Client: One lysine sits on a loop, while the rest of this site is helical. It belongs to my target, a HEPN domain-containing protein from Ignatzschineria.

The target sequence is: MSVSSADFLDLARRNLISSPREIECRNTISLAYYASYHAIKPHLSKNAPNTHSALIDYLCDENIHQDEKMKSSDLRALGLLLETMKKNRVYADYFLKKNIKERDARKSIISAEAFKAVLDELVEGRDDRSVDDQ

The starting nanobody is: QVQLVESGGGLVQPGGSLRLSCAASGFISSIPLSYWVRQAPGKGPEWLSHMFSDGSSIKYTDSVKGRFTISRDNAKNTLYLQMNSLKPDDTAVYYCVALARGGYANLYWGQGTQVTVSS

Structure prediction before any mutation:
């Protein structure tokens, strides 16, 4: 009954299947951002912030990841990617006069897929290190 | 501002190889994340591979794993995609994408290069 970060990305993909209208393209950009945001949150330490801008600032500051198991430079890369996706989401959700095209929506899906691929590798590397002593 | 220019596409027979290049131009100080994307006729775009921050972490989508290799030459500001054992299903326009800072974070996309794998 609950939803996952993957459900957001799945819906974003479905929006684009057949001649999407601009509203579907805008919704896709928003969903792609939230898919990425919700994907990384569970893998961060309990000290990571809970709000969108604070989380992005946290990820982007390599000097404050002392409690994180993932490498700081990789977290910063994810934070920067998330920042660009959030900017695109703001345009899609709030700037009704801006011309949003199908290409823009497809780029957002690619960014979310890249985000997921990077995150999955970081989580796998973390899990491998944790298992060695068991 | 950063511009990306892909090159190295063309027509190749099945089983052949191509090396794609993505030259960055403009003012760029680092690339914390770069990746390759393709778009085949009648299909949605597909993420293929990424390389992040220090070039040490690389992942490939399953359909290209073992056949494609991403790399970069930091001295030349150039990203590469070596494609071996090419198949007709690899026919697509190939794009490079780079996350870079010219003052603030941006994603930069190339214009694409066509790869056609046909007898």
């Amino acid at each position: 009954m609950s939803v996952s970060s993957a459900d957001f990305l799945d819906l974003a993909r479905r929006n684009l299947i057949s001649s999407p209208r601009e509203i579907e393209c805008r919704n896709t950009i928003s969903l792609a951002y939230y898919a990425s945001y919700h994907a990384i949150k569970p893998h961060l330490s309990k000290n990571a912030p809970n709000t969108h801008s604070a989380l992005i600032d946290y990820l982007c500051d390599e000097n404050i990841h002392q409690d994180e198991k993932m490498k700081s430079s990789d977290l910063r890369a994810l934070g920067l990617l998330l920042e660009t996706m959030k900017k695109n989401r703001v345009y899609a959700d709030y700037f009704l006069k801006k011309n949003i095209k199908e290409r823009d929506a497809r780029k957002s899906i690619i960014s979310a897929e890249a985000f997921k691929a990077v995150l999955d590798e970081l989580v796998e590397g973390r899990d491998d290190r944790s298992v060695d002593d068991q | 501002q950063v511009q990306l220019v892909e090159s190295g596409g063309g027509l190749v027979q099945p089983g052949g190889s191509l090396r794609l290049s993505c030259a960055a131009s403009g003012f760029i100080s680092s690339i914390p994340l770069s990746y390759w994307v393709r778009q085949a006729p009648g299909k949605g775009p597909e993420w293929l591979s990424h390389m992040f921050s220090d070039g040490s972490s690389i992942k490939y989508t399953d359909s290209v794993k073992g056949r494609f290799t991403i790399s970069r030459d930091n001295a030349k500001n150039t990203l590469y995609l070596q494609m071996n054992s090419l198949k007709p299903d690899d026919t697509a326009v190939y794009y490079c994408v780079a996350l870079a800072r010219g003052g603030y974070a941006n994603l930069y996309w190339g214009q694409g290069t066509q790869v056609t794998v046909s007898s």

Consultant: That lysine is K71, numbering sequentially along each chain, with no antibody scheme. Nearby, the target's helices expose a nonpolar strip, including A77, L80, L81, A114 and V118, bordered by charges such as D74 and E121. Every structure and binding effect we discuss is computed, not measured.

Client: What happens with the binder edits D to E at position 54 and K to W at position 59?

Consultant: Predicted affinity decreases sharply. In CDR2, D54 forms a salt bridge with the target's K71, which the longer E54 fails to keep. W59 lies against the target's A117 and E121 as lysine does, but brings no positive charge to that acidic edge. Either edit could be responsible.

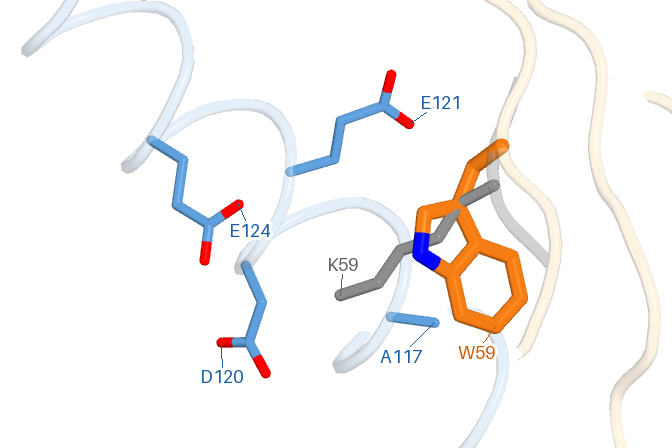
K to W at position 59 near the target's A117, D120, E121 and E124, with the old side chain gray, the new one orange and target residues blue. The close-ups each come from a single predicted structure, whose polar contacts are dashed; only those that persist from model to model count as bonds in the text.

Client: And L to F at position 33, with F to H at position 52?

Consultant: This variant badly underperforms in silico. Originally, L33 in CDR1 meets the target's V118, and F52 in CDR2 covers D74, V118, E121 and L122. The variant cannot be placed reliably, so its contacts are unknown. Polar histidine may be a poor cover for that partly greasy patch.

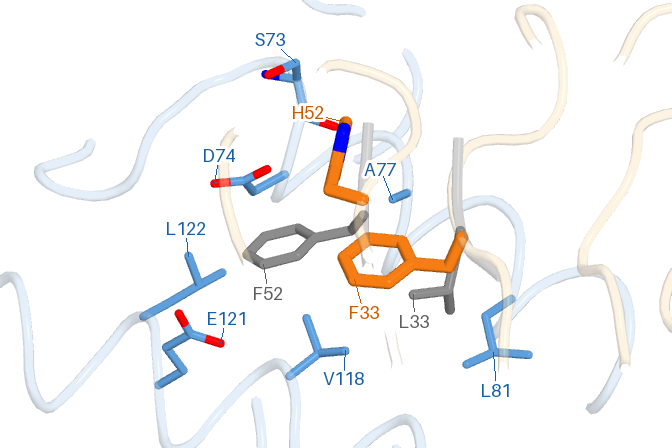
F to H at position 52 and L to F at position 33, overlaid on the earlier pose near the target's D74, V118, E121 and L122.

Client: What about L to E at position 99 and L to I at position 107?

Consultant: The pair is expected to reduce affinity. In CDR3, L99 rests against the target's A77, L80 and L81, whereas E99 keeps only L80. I107 preserves leucine's contacts with the target's L81 and T84. Charge on the nonpolar strip is the likelier problem, and the binder's H50 also loses its hydrogen bond to E121.

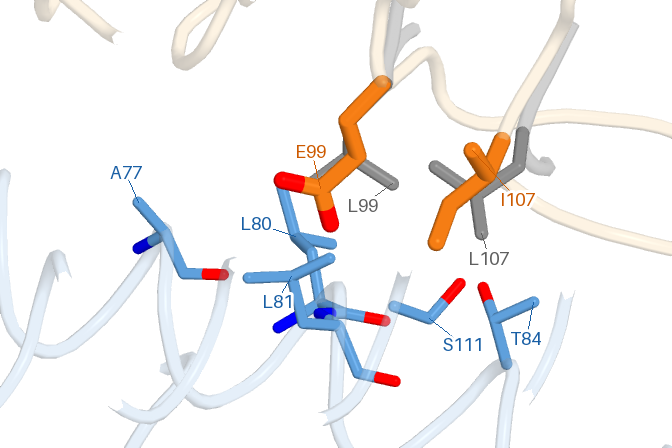
L to E at position 99 and L to I at position 107, beside the target's A77, L80, L81 and T84.

Client: How does S to R at position 56 fare with L to D at position 107?

Consultant: Predicted affinity increases greatly, making this the best design so far, and both edits carry forward. In CDR2, S56 hydrogen-bonds to the target's K71. R56 instead forms a salt bridge with D74, despite lying near K71's like charge. D107 gives up leucine's packing and only grazes the target's T84, K107 and S111. The new bridge plausibly helps, though neither edit is isolated.

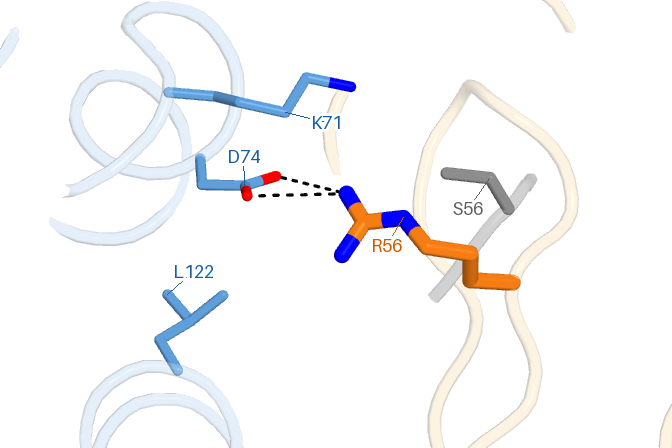
S to R at position 56, with the target's K71, D74 and L122.

Client: Take Y to R at position 35, D to N at position 54 and D to T at position 107.

Consultant: That is expected to be a much weaker binder, and no dependable binding arrangement emerges. The edits put a charge where CDR1's Y35 meets the target's A114, neutralize K71's salt-bridge partner and replace the lightly engaged D107. Their shares cannot be separated.

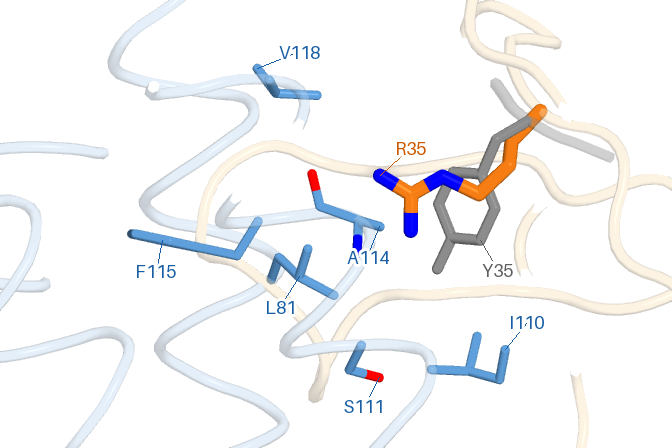
Y to R at position 35, overlaid on the earlier pose near the target's L81, A114 and V118.

Client: What does L to F at position 33 do alone?

Consultant: Predicted affinity is essentially unchanged, so the edit is not kept. The binder shifts, and F33 meets the target's A77 and L80 instead of V118. The binder's W47 picks up V118, while P32 loses A77. One set of nonpolar contacts seems to be traded for another.

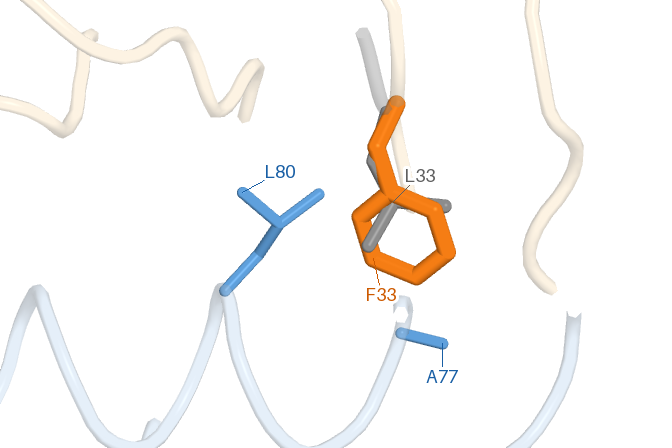
L to F at position 33 near the target's A77 and L80, with the old binder overlaid on the new pose.

Client: And P to F at position 32?

Consultant: It is computed to be highly unfavorable. P32 in CDR1 touches the target's A77, and phenylalanine extends that to S73, R76 and L80. However, CDR3 loses hydrogen bonds from Y104 to the target's K87 and from N106 to the L80 backbone. The bulky ring may disturb the neighboring loop.

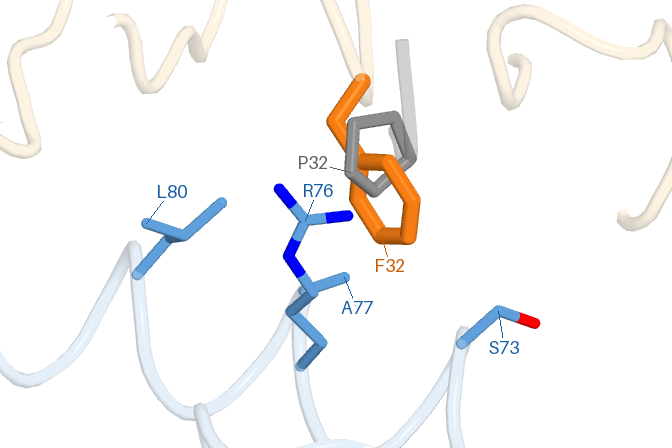
P to F at position 32, with the target's S73, R76, A77 and L80.

Client: What about Y to P at position 104?

Consultant: It outperforms the best design so far in silico and is carried forward. In CDR3, Y104 lies against the target's Y91 and makes a backbone hydrogen bond to K87. Proline merely brushes K87, while the binder's P32 gains L80. These contacts hardly explain the gain, but proline may stiffen the loop in a useful shape.

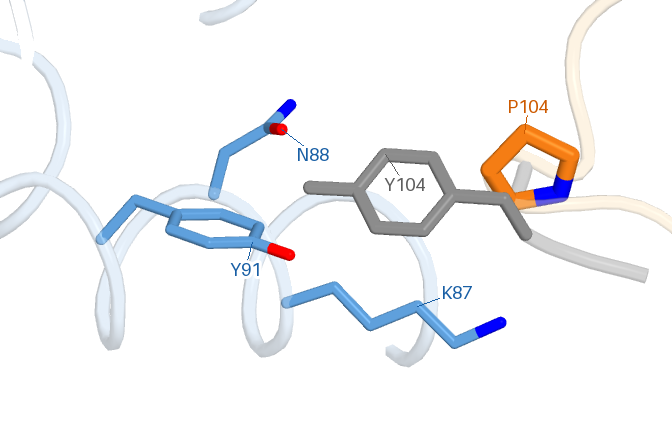
Y to P at position 104, beside the target's K87, N88 and Y91.

Client: Suppose we pair I to K at position 58 with K to Y at position 59.

Consultant: Predicted affinity decreases steeply. In CDR2, I58 leans on the target's E121, while K59 runs along A117, D120 and E121 to a salt bridge with E124. In the shifted variant, K58 finds no lasting partner, and Y59 contacts V118 and hydrogen-bonds to E121. Moving the lysine over apparently fails to replace the E124 bridge.

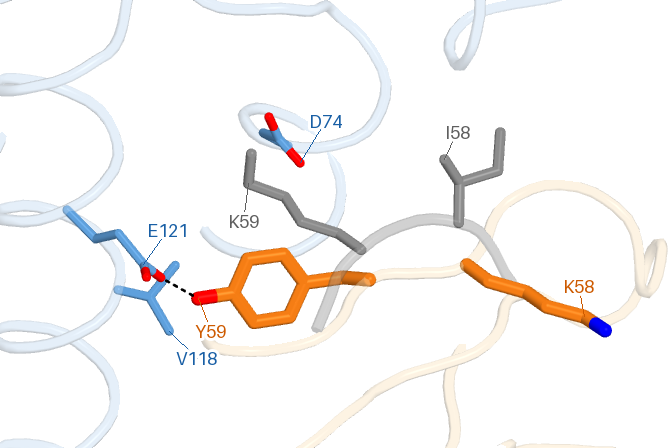
I to K at position 58 and K to Y at position 59 near the target's D74, V118 and E121, with the old binder overlaid on the new pose.

Client: How about F to H at position 52, A to N at position 100 and N to W at position 106?

Consultant: Together they are expected to reduce affinity greatly. H52 keeps only the target's D74, and position 100 in CDR3 stays peripheral. N106, also in CDR3, hydrogen-bonds to the target's E83, T84 and L80 backbone. Tryptophan abandons that network for the target's N88 and D104. Both the network and the lost cover at 52 could matter.

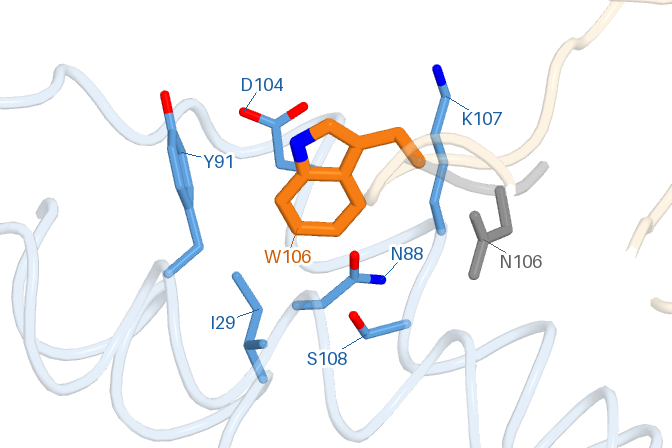
N to W at position 106 near the target's N88, Y91 and D104, with the old binder overlaid on the new pose.

Client: And D to S at position 54, G to Y at position 102 and A to G at position 105?

Consultant: The variant underperforms by a wide margin in silico. S54 trades the salt bridge with the target's K71 for a faint touch. In CDR3, neither Y102 nor G105 engages the target consistently, and R101 loses its salt bridge to the target's D57. Moving glycines around may alter the loop, compounding the lost charge at 54.

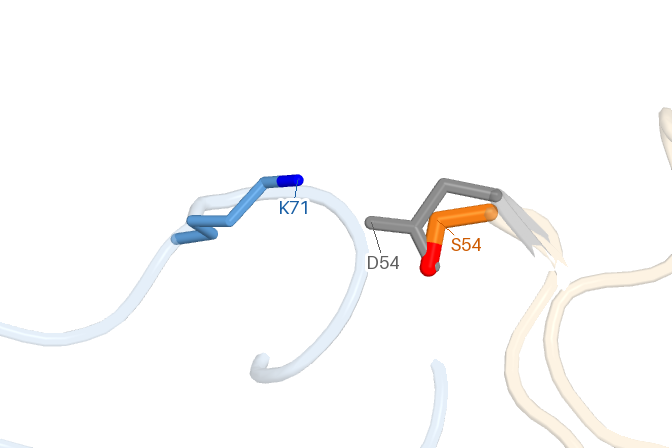
D to S at position 54, beside the target's K71.

Client: What does P to F at position 32 do now that P104 is present?

Consultant: Predicted affinity decreases. The ring adds the target's R76 to proline's contacts with A77 and L80. However, the binder's L33 leaves V118, and F52 leaves E121 and L122. In both backgrounds, extra bulk here seems to cost contacts elsewhere.

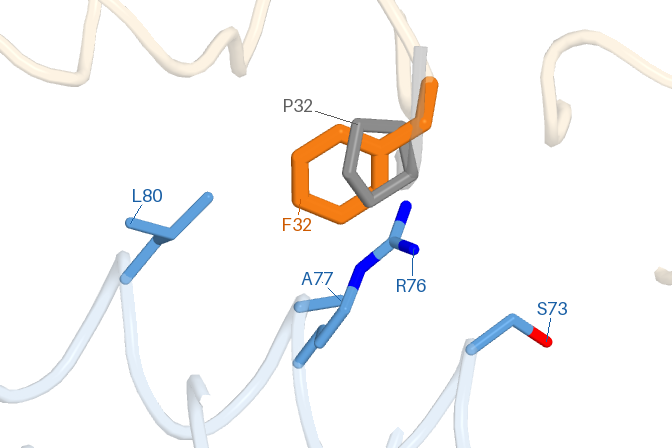
P to F at position 32 in the P104 background, with the target's S73, R76, A77 and L80.

Client: What about K to N at position 59 with A to V at position 100?

Consultant: This is computed to be unfavorable. N59 hydrogen-bonds to the backbone of the target's A117, but lacks the reach and charge to bridge to E124. V100 loses alanine's slight contact with the target's L80. The missing lysine is the likelier cause.

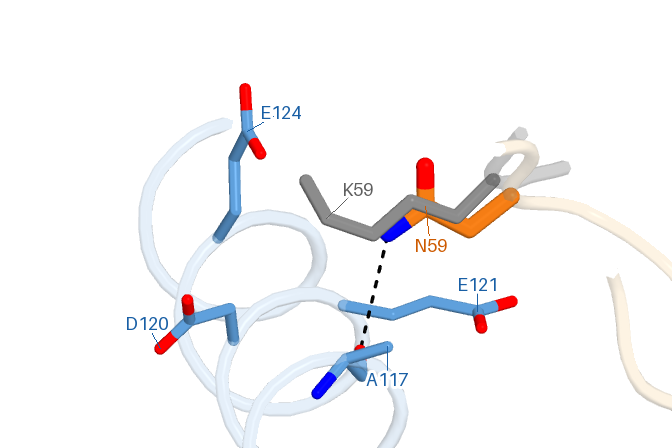
K to N at position 59, with the target's A117, D120, E121 and E124.

Client: And H to R at position 50 with L to F at position 99?

Consultant: The result is expected to be a far weaker binder. In CDR2, H50 sits against the target's A117 and V118 and hydrogen-bonds to E121. The binder shifts, with R50 bridging to D74 instead, while F99 meets L81 and T84 but loses A77 and L80. The larger side chains may not fit the original arrangement.

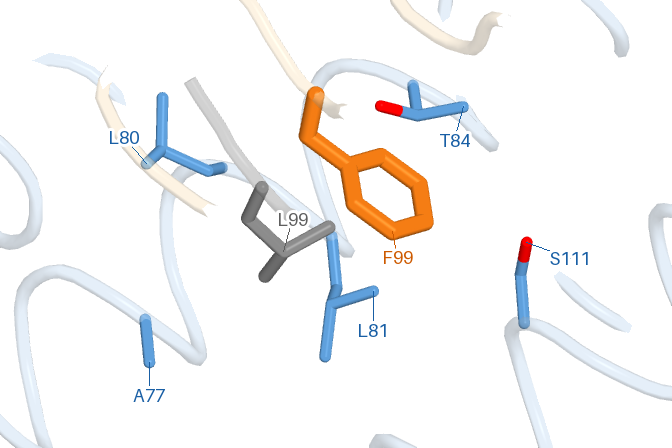
L to F at position 99, with the target's A77, L80, L81 and T84.

Client: What does F to Y at position 52 do?

Consultant: Predicted affinity decreases markedly. Tyrosine keeps the target's D74 and V118 and hydrogen-bonds to E121, but loses L122. The binder's N106 also loses a backbone hydrogen bond to T84. The added hydroxyl may be too bulky or too polar for this spot.

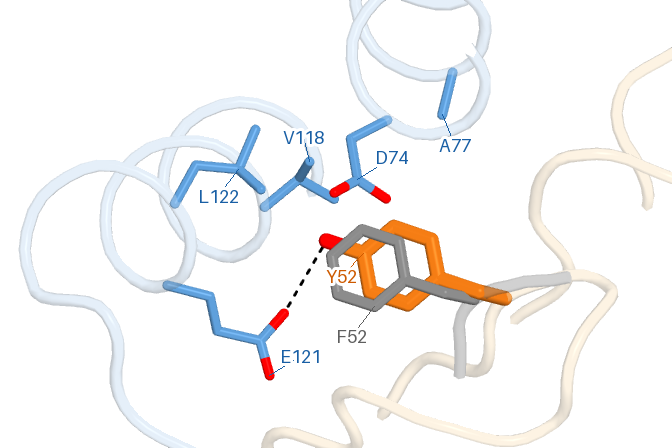
F to Y at position 52, among the target's D74, V118, E121 and L122.

Client: And Y to F at position 35?

Consultant: It underperforms in silico. Y35 spans the target's L81 and A114, whereas F35 reaches only A114, and the binder's L99 loses A77. No hydrogen bond from the hydroxyl is evident, so its value may lie in filling space.

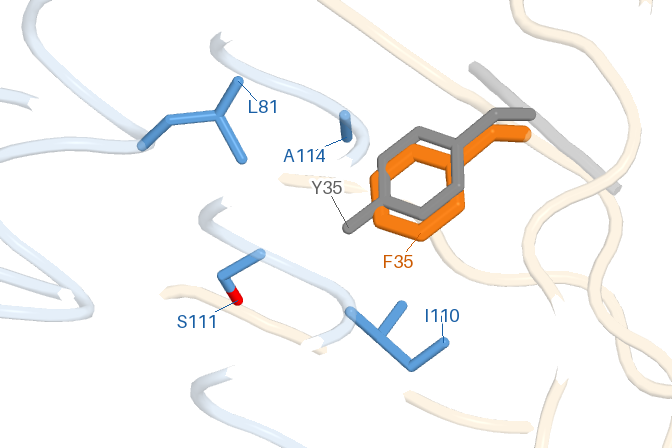
Y to F at position 35, near the target's L81, I110 and A114.

Client: How about F to Q at position 52 with R to K at position 101?

Consultant: They are computed to be strongly unfavorable. Q52 hydrogen-bonds to the target's D74 but leaves V118, E121 and L122, and the binder's R56 loses its D74 bridge. In CDR3, R101 bridges to the target's D57 and E83 while lying against C60 and L80. Lysine retains only E83, perhaps because it lacks arginine's broad charged tip.

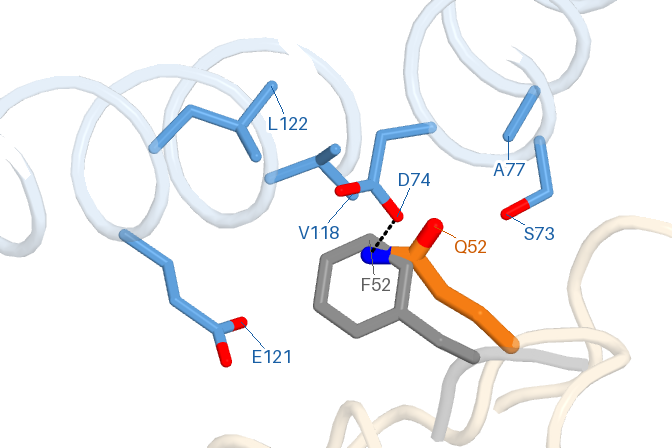
F to Q at position 52, among the target's D74, V118, E121 and L122.

Client: What about F to L at position 52, I to S at position 58 and A to S at position 100?

Consultant: This combination is expected to enhance affinity, and all the edits are kept. L52 stays nonpolar, though it touches the target's D74, A77, V118, E121 and L122 only lightly. S58 replaces isoleucine's packing against E121 with side-chain and backbone hydrogen bonds. S100, like alanine, skims the target's L80. The new bonds are a plausible source of the gain, but no edit is isolated.

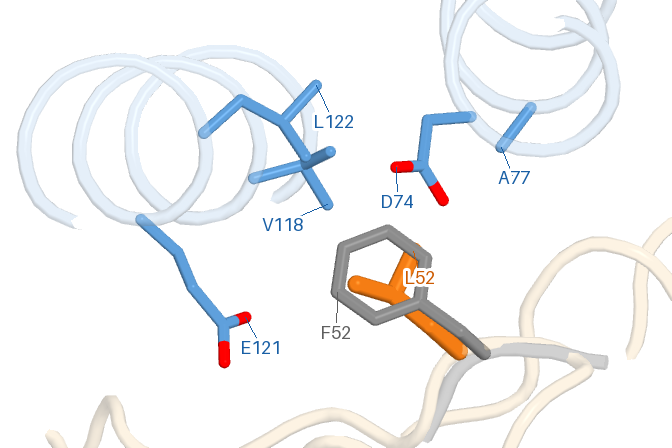
F to L at position 52, among the target's D74, A77, V118, E121 and L122.

Client: Which design comes out best overall?

Consultant: That last variant, which is expected to be a much stronger binder than the start. It carries L52, R56, S58, S100, P104 and D107.

Its sequence is: QVQLVESGGGLVQPGGSLRLSCAASGFISSIPLSYWVRQAPGKGPEWLSHMLSDGRSSKYTDSVKGRFTISRDNAKNTLYLQMNSLKPDDTAVYYCVALSRGGPANDYWGQGTQVTVSS

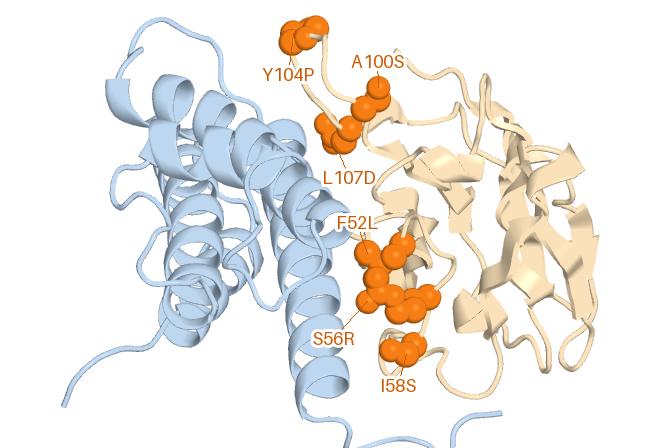
The whole final complex, with the target pale blue, the binder pale orange and side chains that differ from the start as orange spheres.

Client: So what does this target want from a binder?

Consultant: The predictions favor snug, mostly nonpolar cover of its helices. The binder's P32, L33, Y35 and L99 cover the strip from A77 to V118, while framework residues V37, P45, W47 and W109 lie around I110 and A114. Position 52 appears to need a nonpolar side chain, phenylalanine or leucine.

Around that core, they favor matched polar partners, though the evidence comes from combined edits. The binder's D54 pairs with K71, R56 with D74, K59 with E124, and R101 with D57 and E83. Its H50 and S58 hydrogen-bond to E121, and N106 to L80, E83 and T84. Proline at 104 is favored on its own.

The predictions argue against phenylalanine at 32 or 35 and tyrosine at 52. Less directly, they discourage other polar residues at 52, charge at 99, and replacing D54, K59, R101 or N106. An added contact is a poor bargain when it displaces those already in place.